The target was the bacterial ribonuclease VapC, with this sequence: MILDSSALLAILQGEEGFEDLARTALAGQCRMSAATWLEVGIVADQRSSTHGARLDDLLRELAVEVVPVTARDAEVARTAYRRFGRGSGHPARLNYGDCFSYALSVTSGEPLLFVGDDLAATDVLPARR

The starting binder was a nanobody, numbered sequentially along its chain: QVQLVESGGGSVQAGGSLRLSCAASGSLSGVRRLGWFRQAPGKEREGVAALIKVIGLTYYADSVKGRFTVSLDNAKNTVYLQMNSLKPEDTALYYCAARENTRYTNNVFDGFDYWGQGTQVTVSA

Nothing was measured in the lab, so every structure and every effect described here is a computed prediction.

The first step, Arg33Lys in the binder's CDR1, was predicted to bind far worse than the starting design. Arg33 had formed a salt bridge with the target's Glu61, and with lysine the complex could not be modelled with confidence. Positive charge alone was apparently insufficient, perhaps because the bridge needed arginine's longer reach and its flat guanidinium group.

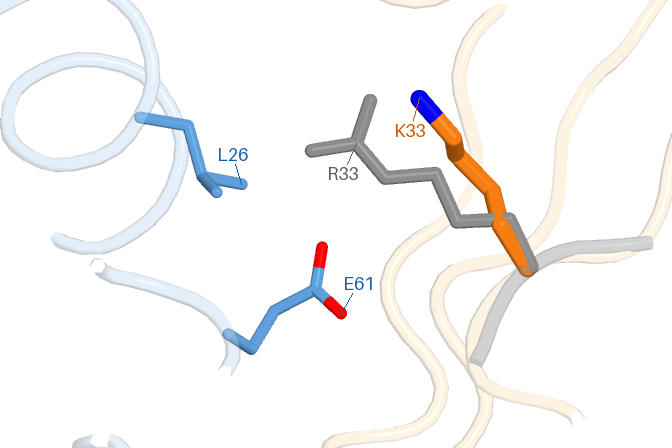
Arg33Lys, laid onto the earlier design's pose near Leu26 and Glu61, with the old side chain gray, the new one orange and target residues blue. Only one of the repeated predictions is pictured each time, with dashes for its possible hydrogen bonds; some don't hold up in repeat predictions, and the text doesn't count them.

With Arg32Gln, one position earlier in CDR1, computed binding went up. Arg32 had sat close to the target's Arg60, positive against positive, whereas the neutral glutamine packed against the target's Glu61. Binder Arg33 also came to rest against Glu61, although binder Ile55 lost touch with the target's Leu58. Relief of the charge repulsion was the likeliest source of the gain, and this variant became the current lead.

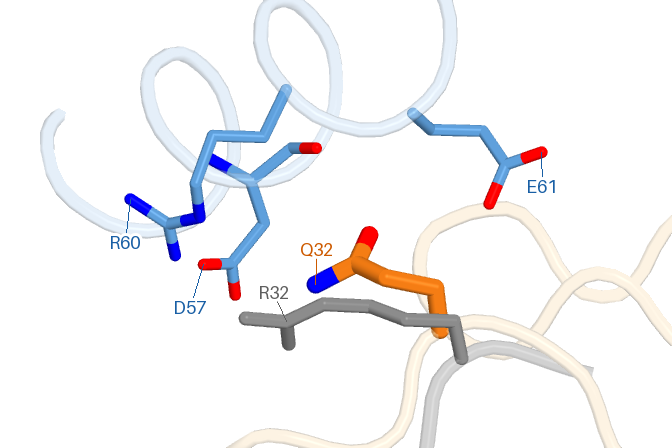
Arg32Gln, shown with target residues Asp57, Arg60 and Glu61.

Tyr59Asp, in CDR2, was predicted to bind worse than the current lead. The tyrosine had lain against the target's Arg23 and Leu26, while the aspartate held no lasting contact, even with an arginine nearby. Binder Ile52 picked up Leu26, but that seemingly did not make up for exchanging a broad ring for a short, charged group beside a hydrophobic residue.

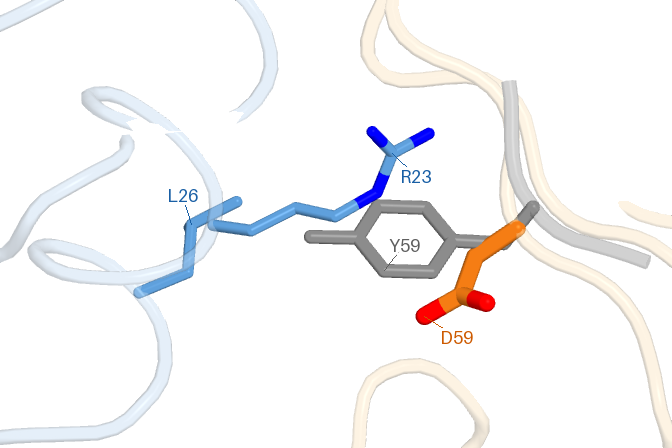
Tyr59Asp, shown with target residues Arg23 and Leu26.

Computed binding fell sharply with Leu57Phe, also in CDR2. The leucine had packed against the target's Glu19 and Arg23, and phenylalanine extended this to Ala22 and Leu26, with binder Ile52 also reaching Leu26. However, binder Thr58 lost its backbone hydrogen bond to Arg23, and binder Tyr59 came off Leu26. The larger ring probably made room for itself at its neighbours' expense.

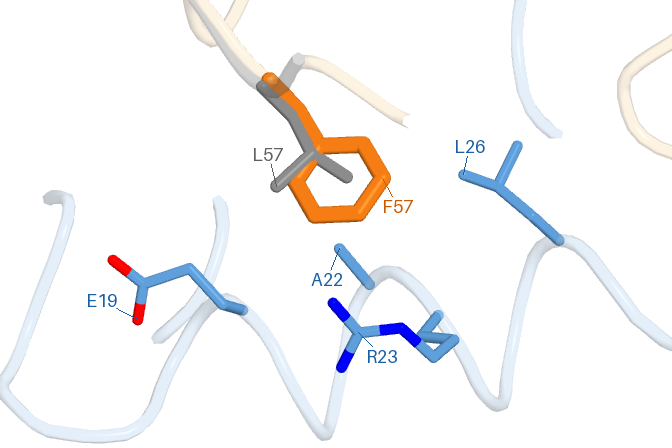
Leu57Phe, shown with target residues Glu19, Ala22, Arg23 and Leu26.

The next step, Arg33Ser, was predicted to bind much worse. In the current lead, Arg33 both packed against the target's Glu61 and formed the salt bridge with it, and the serine variant yielded no reliable complex. Serine has neither the length nor the charge for that job. Taken with the lysine result, this suggested a need for arginine in particular.

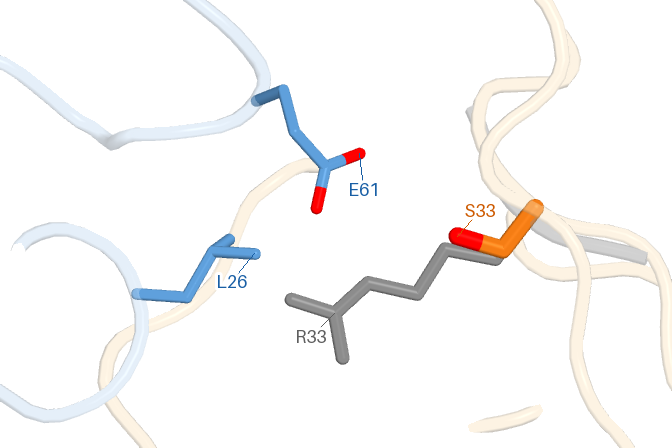
Arg33Ser, laid onto the earlier design's pose, with target residues Leu26 and Glu61.

Asn101Tyr, in CDR3, brought computed binding down. Neither the asparagine nor the tyrosine kept up any contact with the target, so the interface offered no direct explanation. The bulkier residue may have altered the shape of the loop.

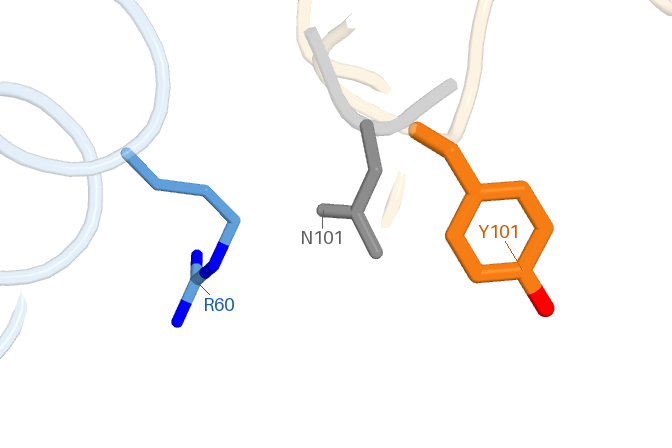
Asn101Tyr, shown with target residue Arg60.

Further along CDR3, Tyr104Trp was predicted to bind better. The tyrosine had packed against the target's Ala27, Gly28 and Gln29, where a helix runs into a loop, and had hydrogen-bonded to the backbone of Ala27. Tryptophan kept that packing and bonded instead to the backbone at Leu26 and Gly28. Backbone is easy to reach around such small residues, and the broad indole, with its NH donor, plausibly fitted it more closely. The current lead now carried Gln32 and Trp104.

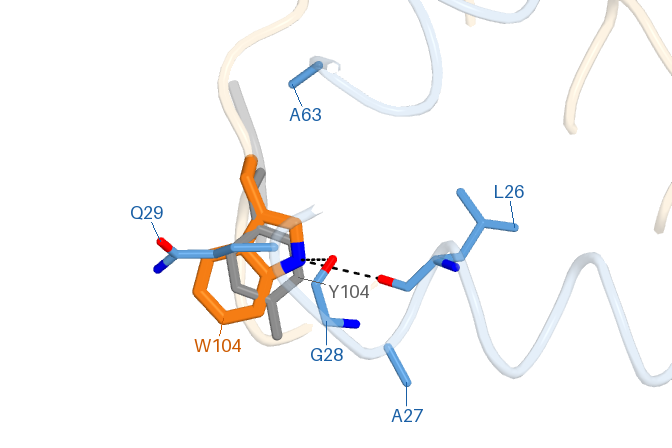
Tyr104Trp, shown with target residues Leu26, Ala27, Gly28, Gln29 and Ala63.

Val54Gly, in CDR2, sent computed binding steeply down. The valine had rested on the target's Arg54, Asp57 and Leu58 and made a backbone hydrogen bond to Arg54. With glycine, the binder could not be placed with any certainty. Glycine could in principle keep a backbone bond, so the damage more likely came from losing the side chain's packing and from loosening the loop.

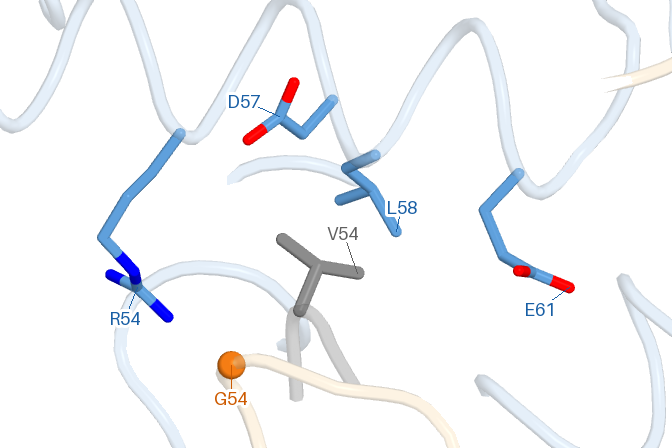
Val54Gly, laid onto the earlier design's pose, with target residues Arg54, Asp57, Leu58 and Glu61.

Leu57Trp was predicted to bind far worse than the current lead. The leucine had fitted against the target's Glu19, Ala22 and Arg23, on one face of a helix, and tryptophan left no dependable binding arrangement. As with phenylalanine, this pointed to a site with too little room for an aromatic ring.

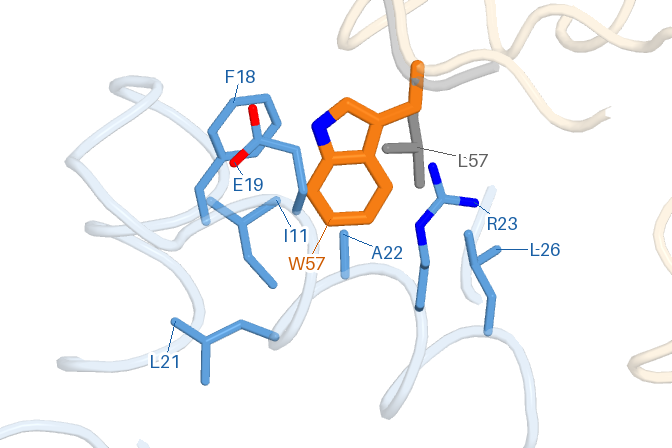
Leu57Trp, laid onto the earlier design's pose, with target residues Ile11, Phe18, Glu19, Leu21, Ala22, Arg23 and Leu26.

Computed binding went down with Ile52Leu, another CDR2 replacement. Both isomers packed against the target's Leu26 and Glu61. Elsewhere in the loop, binder Ile55 gained the target's Phe18 while binder Leu57 lost Ala22. These shifts did not clearly account for the result, but they hinted that isoleucine's branch near the backbone helped to seat the loop.

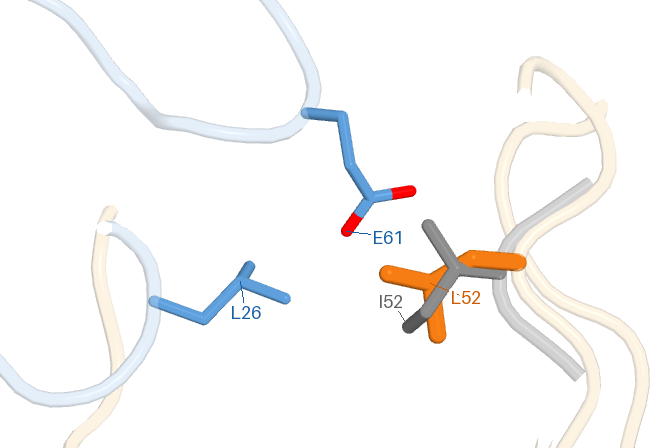
Ile52Leu, shown with target residues Leu26 and Glu61.

Arg103Lys, in CDR3, left computed binding essentially unchanged. The arginine had only grazed the target's Ala63, and the lysine made no persistent contact. Binder Leu57 again slipped off the target's Ala22, here at no evident cost. The same exchange that had been so damaging at position 33 was tolerated where the arginine had no salt bridge to the target, though it was not carried forward.

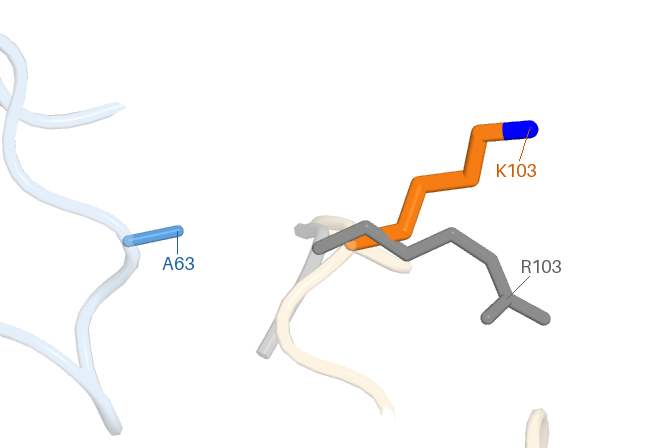
Arg103Lys, shown with target residue Ala63.

The step Ile55Ser, in CDR2, was predicted to bind much worse. Ile55 had packed against the target's Ile11, and with serine no trustworthy complex emerged. Ile11 lies near Phe18 and Leu58 in a hydrophobic patch of the target, which a small polar side chain would presumably have left poorly covered.

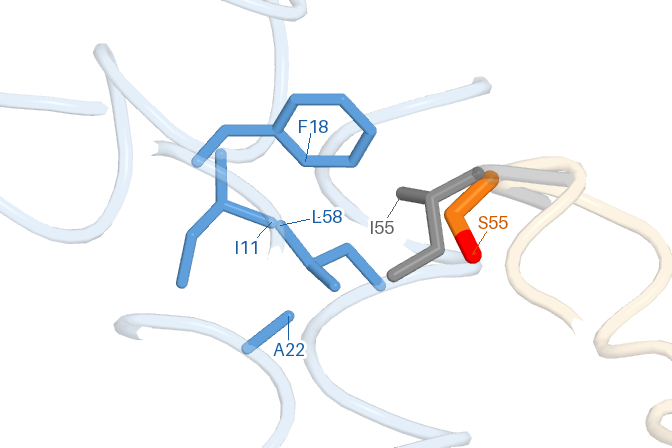
Ile55Ser, laid onto the earlier design's pose, with target residues Ile11, Phe18, Ala22 and Leu58.

With Ile52His, computed binding dropped a long way. The isoleucine had touched both Leu26 and Glu61 of the target, spanning two helices, whereas the histidine variant had no well-defined placement. A flat, polar ring departs from isoleucine much more than leucine does, and the heavier penalty fitted a site sensitive to both shape and hydrophobicity.

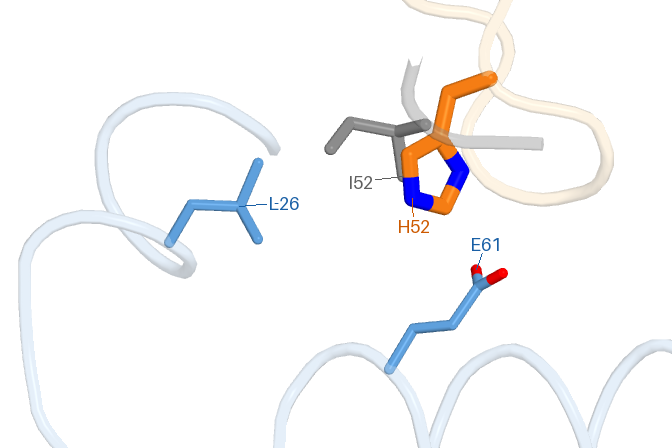
Ile52His, laid onto the earlier design's pose, with target residues Leu26 and Glu61.

Tyr59Ser was predicted to bind far worse than the current lead. The tyrosine's packing on the target's Leu26 gave way to a hydrogen bond from serine to the target's Arg23. Binder Ile55 also gained Phe18, and binder Leu57 lost Ala22. As with aspartate, the ring's cover of Leu26 was gone, and a surface hydrogen bond competing with water was probably a poor substitute.

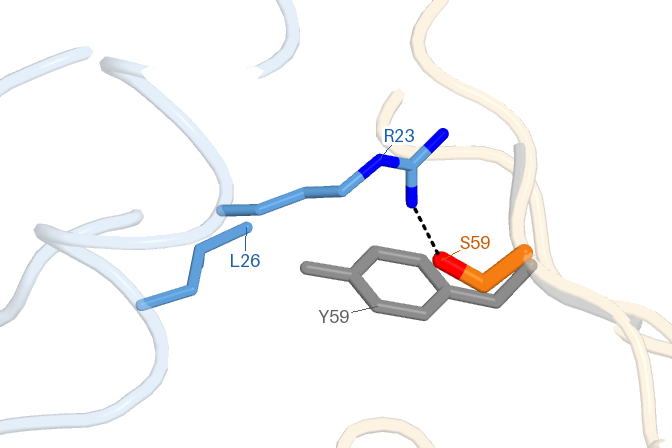
Tyr59Ser, shown with target residues Arg23 and Leu26.

Leu57Gln produced a large fall in computed binding. Leucine's packing against the target's Glu19, Ala22 and Arg23 gave way to a complex too uncertain to interpret. Glutamine is close to leucine in size, so bulk alone could not explain the results at this position. The site seemed to need a moderately sized, nonpolar side chain against the alanine and the carbon stems of its charged neighbours.

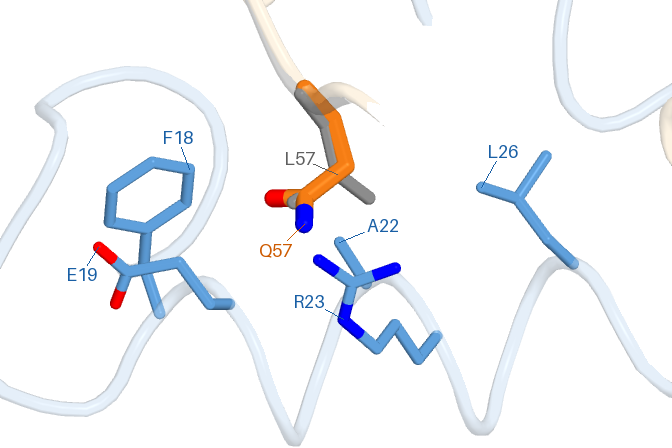
Leu57Gln, laid onto the earlier design's pose, with target residues Phe18, Glu19, Ala22, Arg23 and Leu26.

Asn106Pro, in CDR3, was predicted to bind better. Neither residue was in regular contact with the target, so the contacts did not explain the gain. Proline restricts the backbone and may have steadied the loop that presents the binder's Trp104. It joined Gln32 and Trp104 in the current lead.

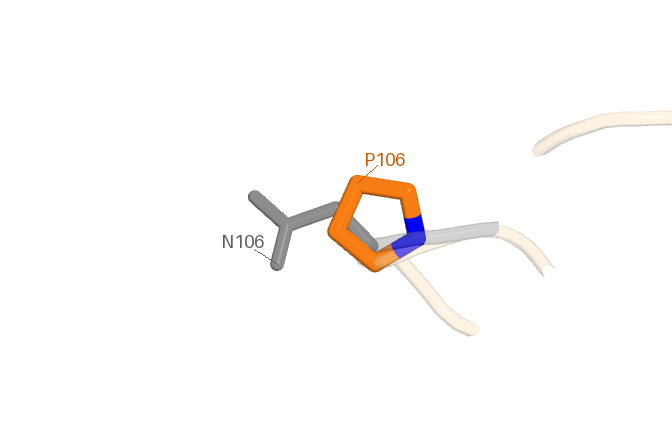
Asn106Pro, with no target residue close enough to be drawn.

When Tyr59Ser was made on this proline-containing lead, computed binding went down, though less steeply than before. Serine again traded packing on the target's Leu26 for a hydrogen bond to Arg23. This time binder Val54 lost contact with the target's Glu61, and binder Trp104 with Ala27. The size of the penalty varied with the background, but tyrosine was favored in both, and it stayed.

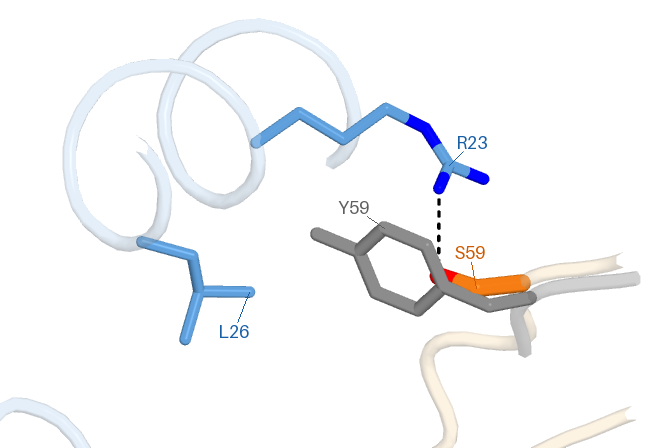
Tyr59Ser on the proline-containing design, shown with target residues Arg23 and Leu26.

The best design of the run carried Arg32Gln, Tyr104Trp and Asn106Pro, and was predicted to bind far better than the start. In its confidently modelled interface, binder Gln32 also hydrogen-bonded to the backbone of the target's Arg60, and binder Thr102 packed against that same arginine.

Its sequence was: QVQLVESGGGSVQAGGSLRLSCAASGSLSGVQRLGWFRQAPGKEREGVAALIKVIGLTYYADSVKGRFTVSLDNAKNTVYLQMNSLKPEDTALYYCAARENTRWTPNVFDGFDYWGQGTQVTVSA

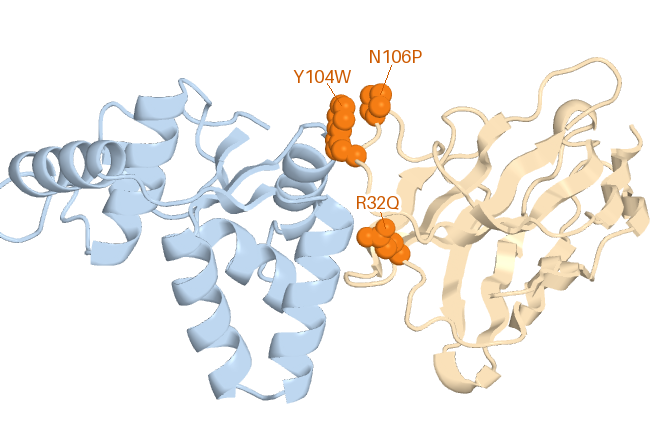
The whole final complex, with the target pale blue, the binder pale orange and the side chains that differ from the start as orange spheres.

Against this face of VapC, the predictions favored a closely fitted, largely hydrophobic CDR2, supported by specific contacts from the other loops. In CDR2, that meant Ile52 by the target's Glu61 and Leu26, Val54 on the helix bearing Arg54 and Leu58, Ile55 on Ile11, Leu57 against Glu19, Ala22 and Arg23, and the ring of Tyr59 over Leu26, with the backbone bonds of Val54 and Thr58 intact. In CDR1, they favored arginine at 33 to pair with the target's Glu61, and neutral glutamine at 32 beside the target's Arg60. In CDR3, they favored tryptophan at 104 against the target's backbone from Leu26 to Gln29, and proline at 106, while position 103 accepted arginine or lysine.

The predictions argued against a positive charge at binder position 32, lysine or serine at 33, aromatic rings at 57 and tyrosine at 101. They also disfavored making the CDR2 packing residues smaller or more polar, and even reshaping Ile52 to leucine. An added contact or hydrogen bond was no sign of better predicted binding when it came at the cost of the fit already there.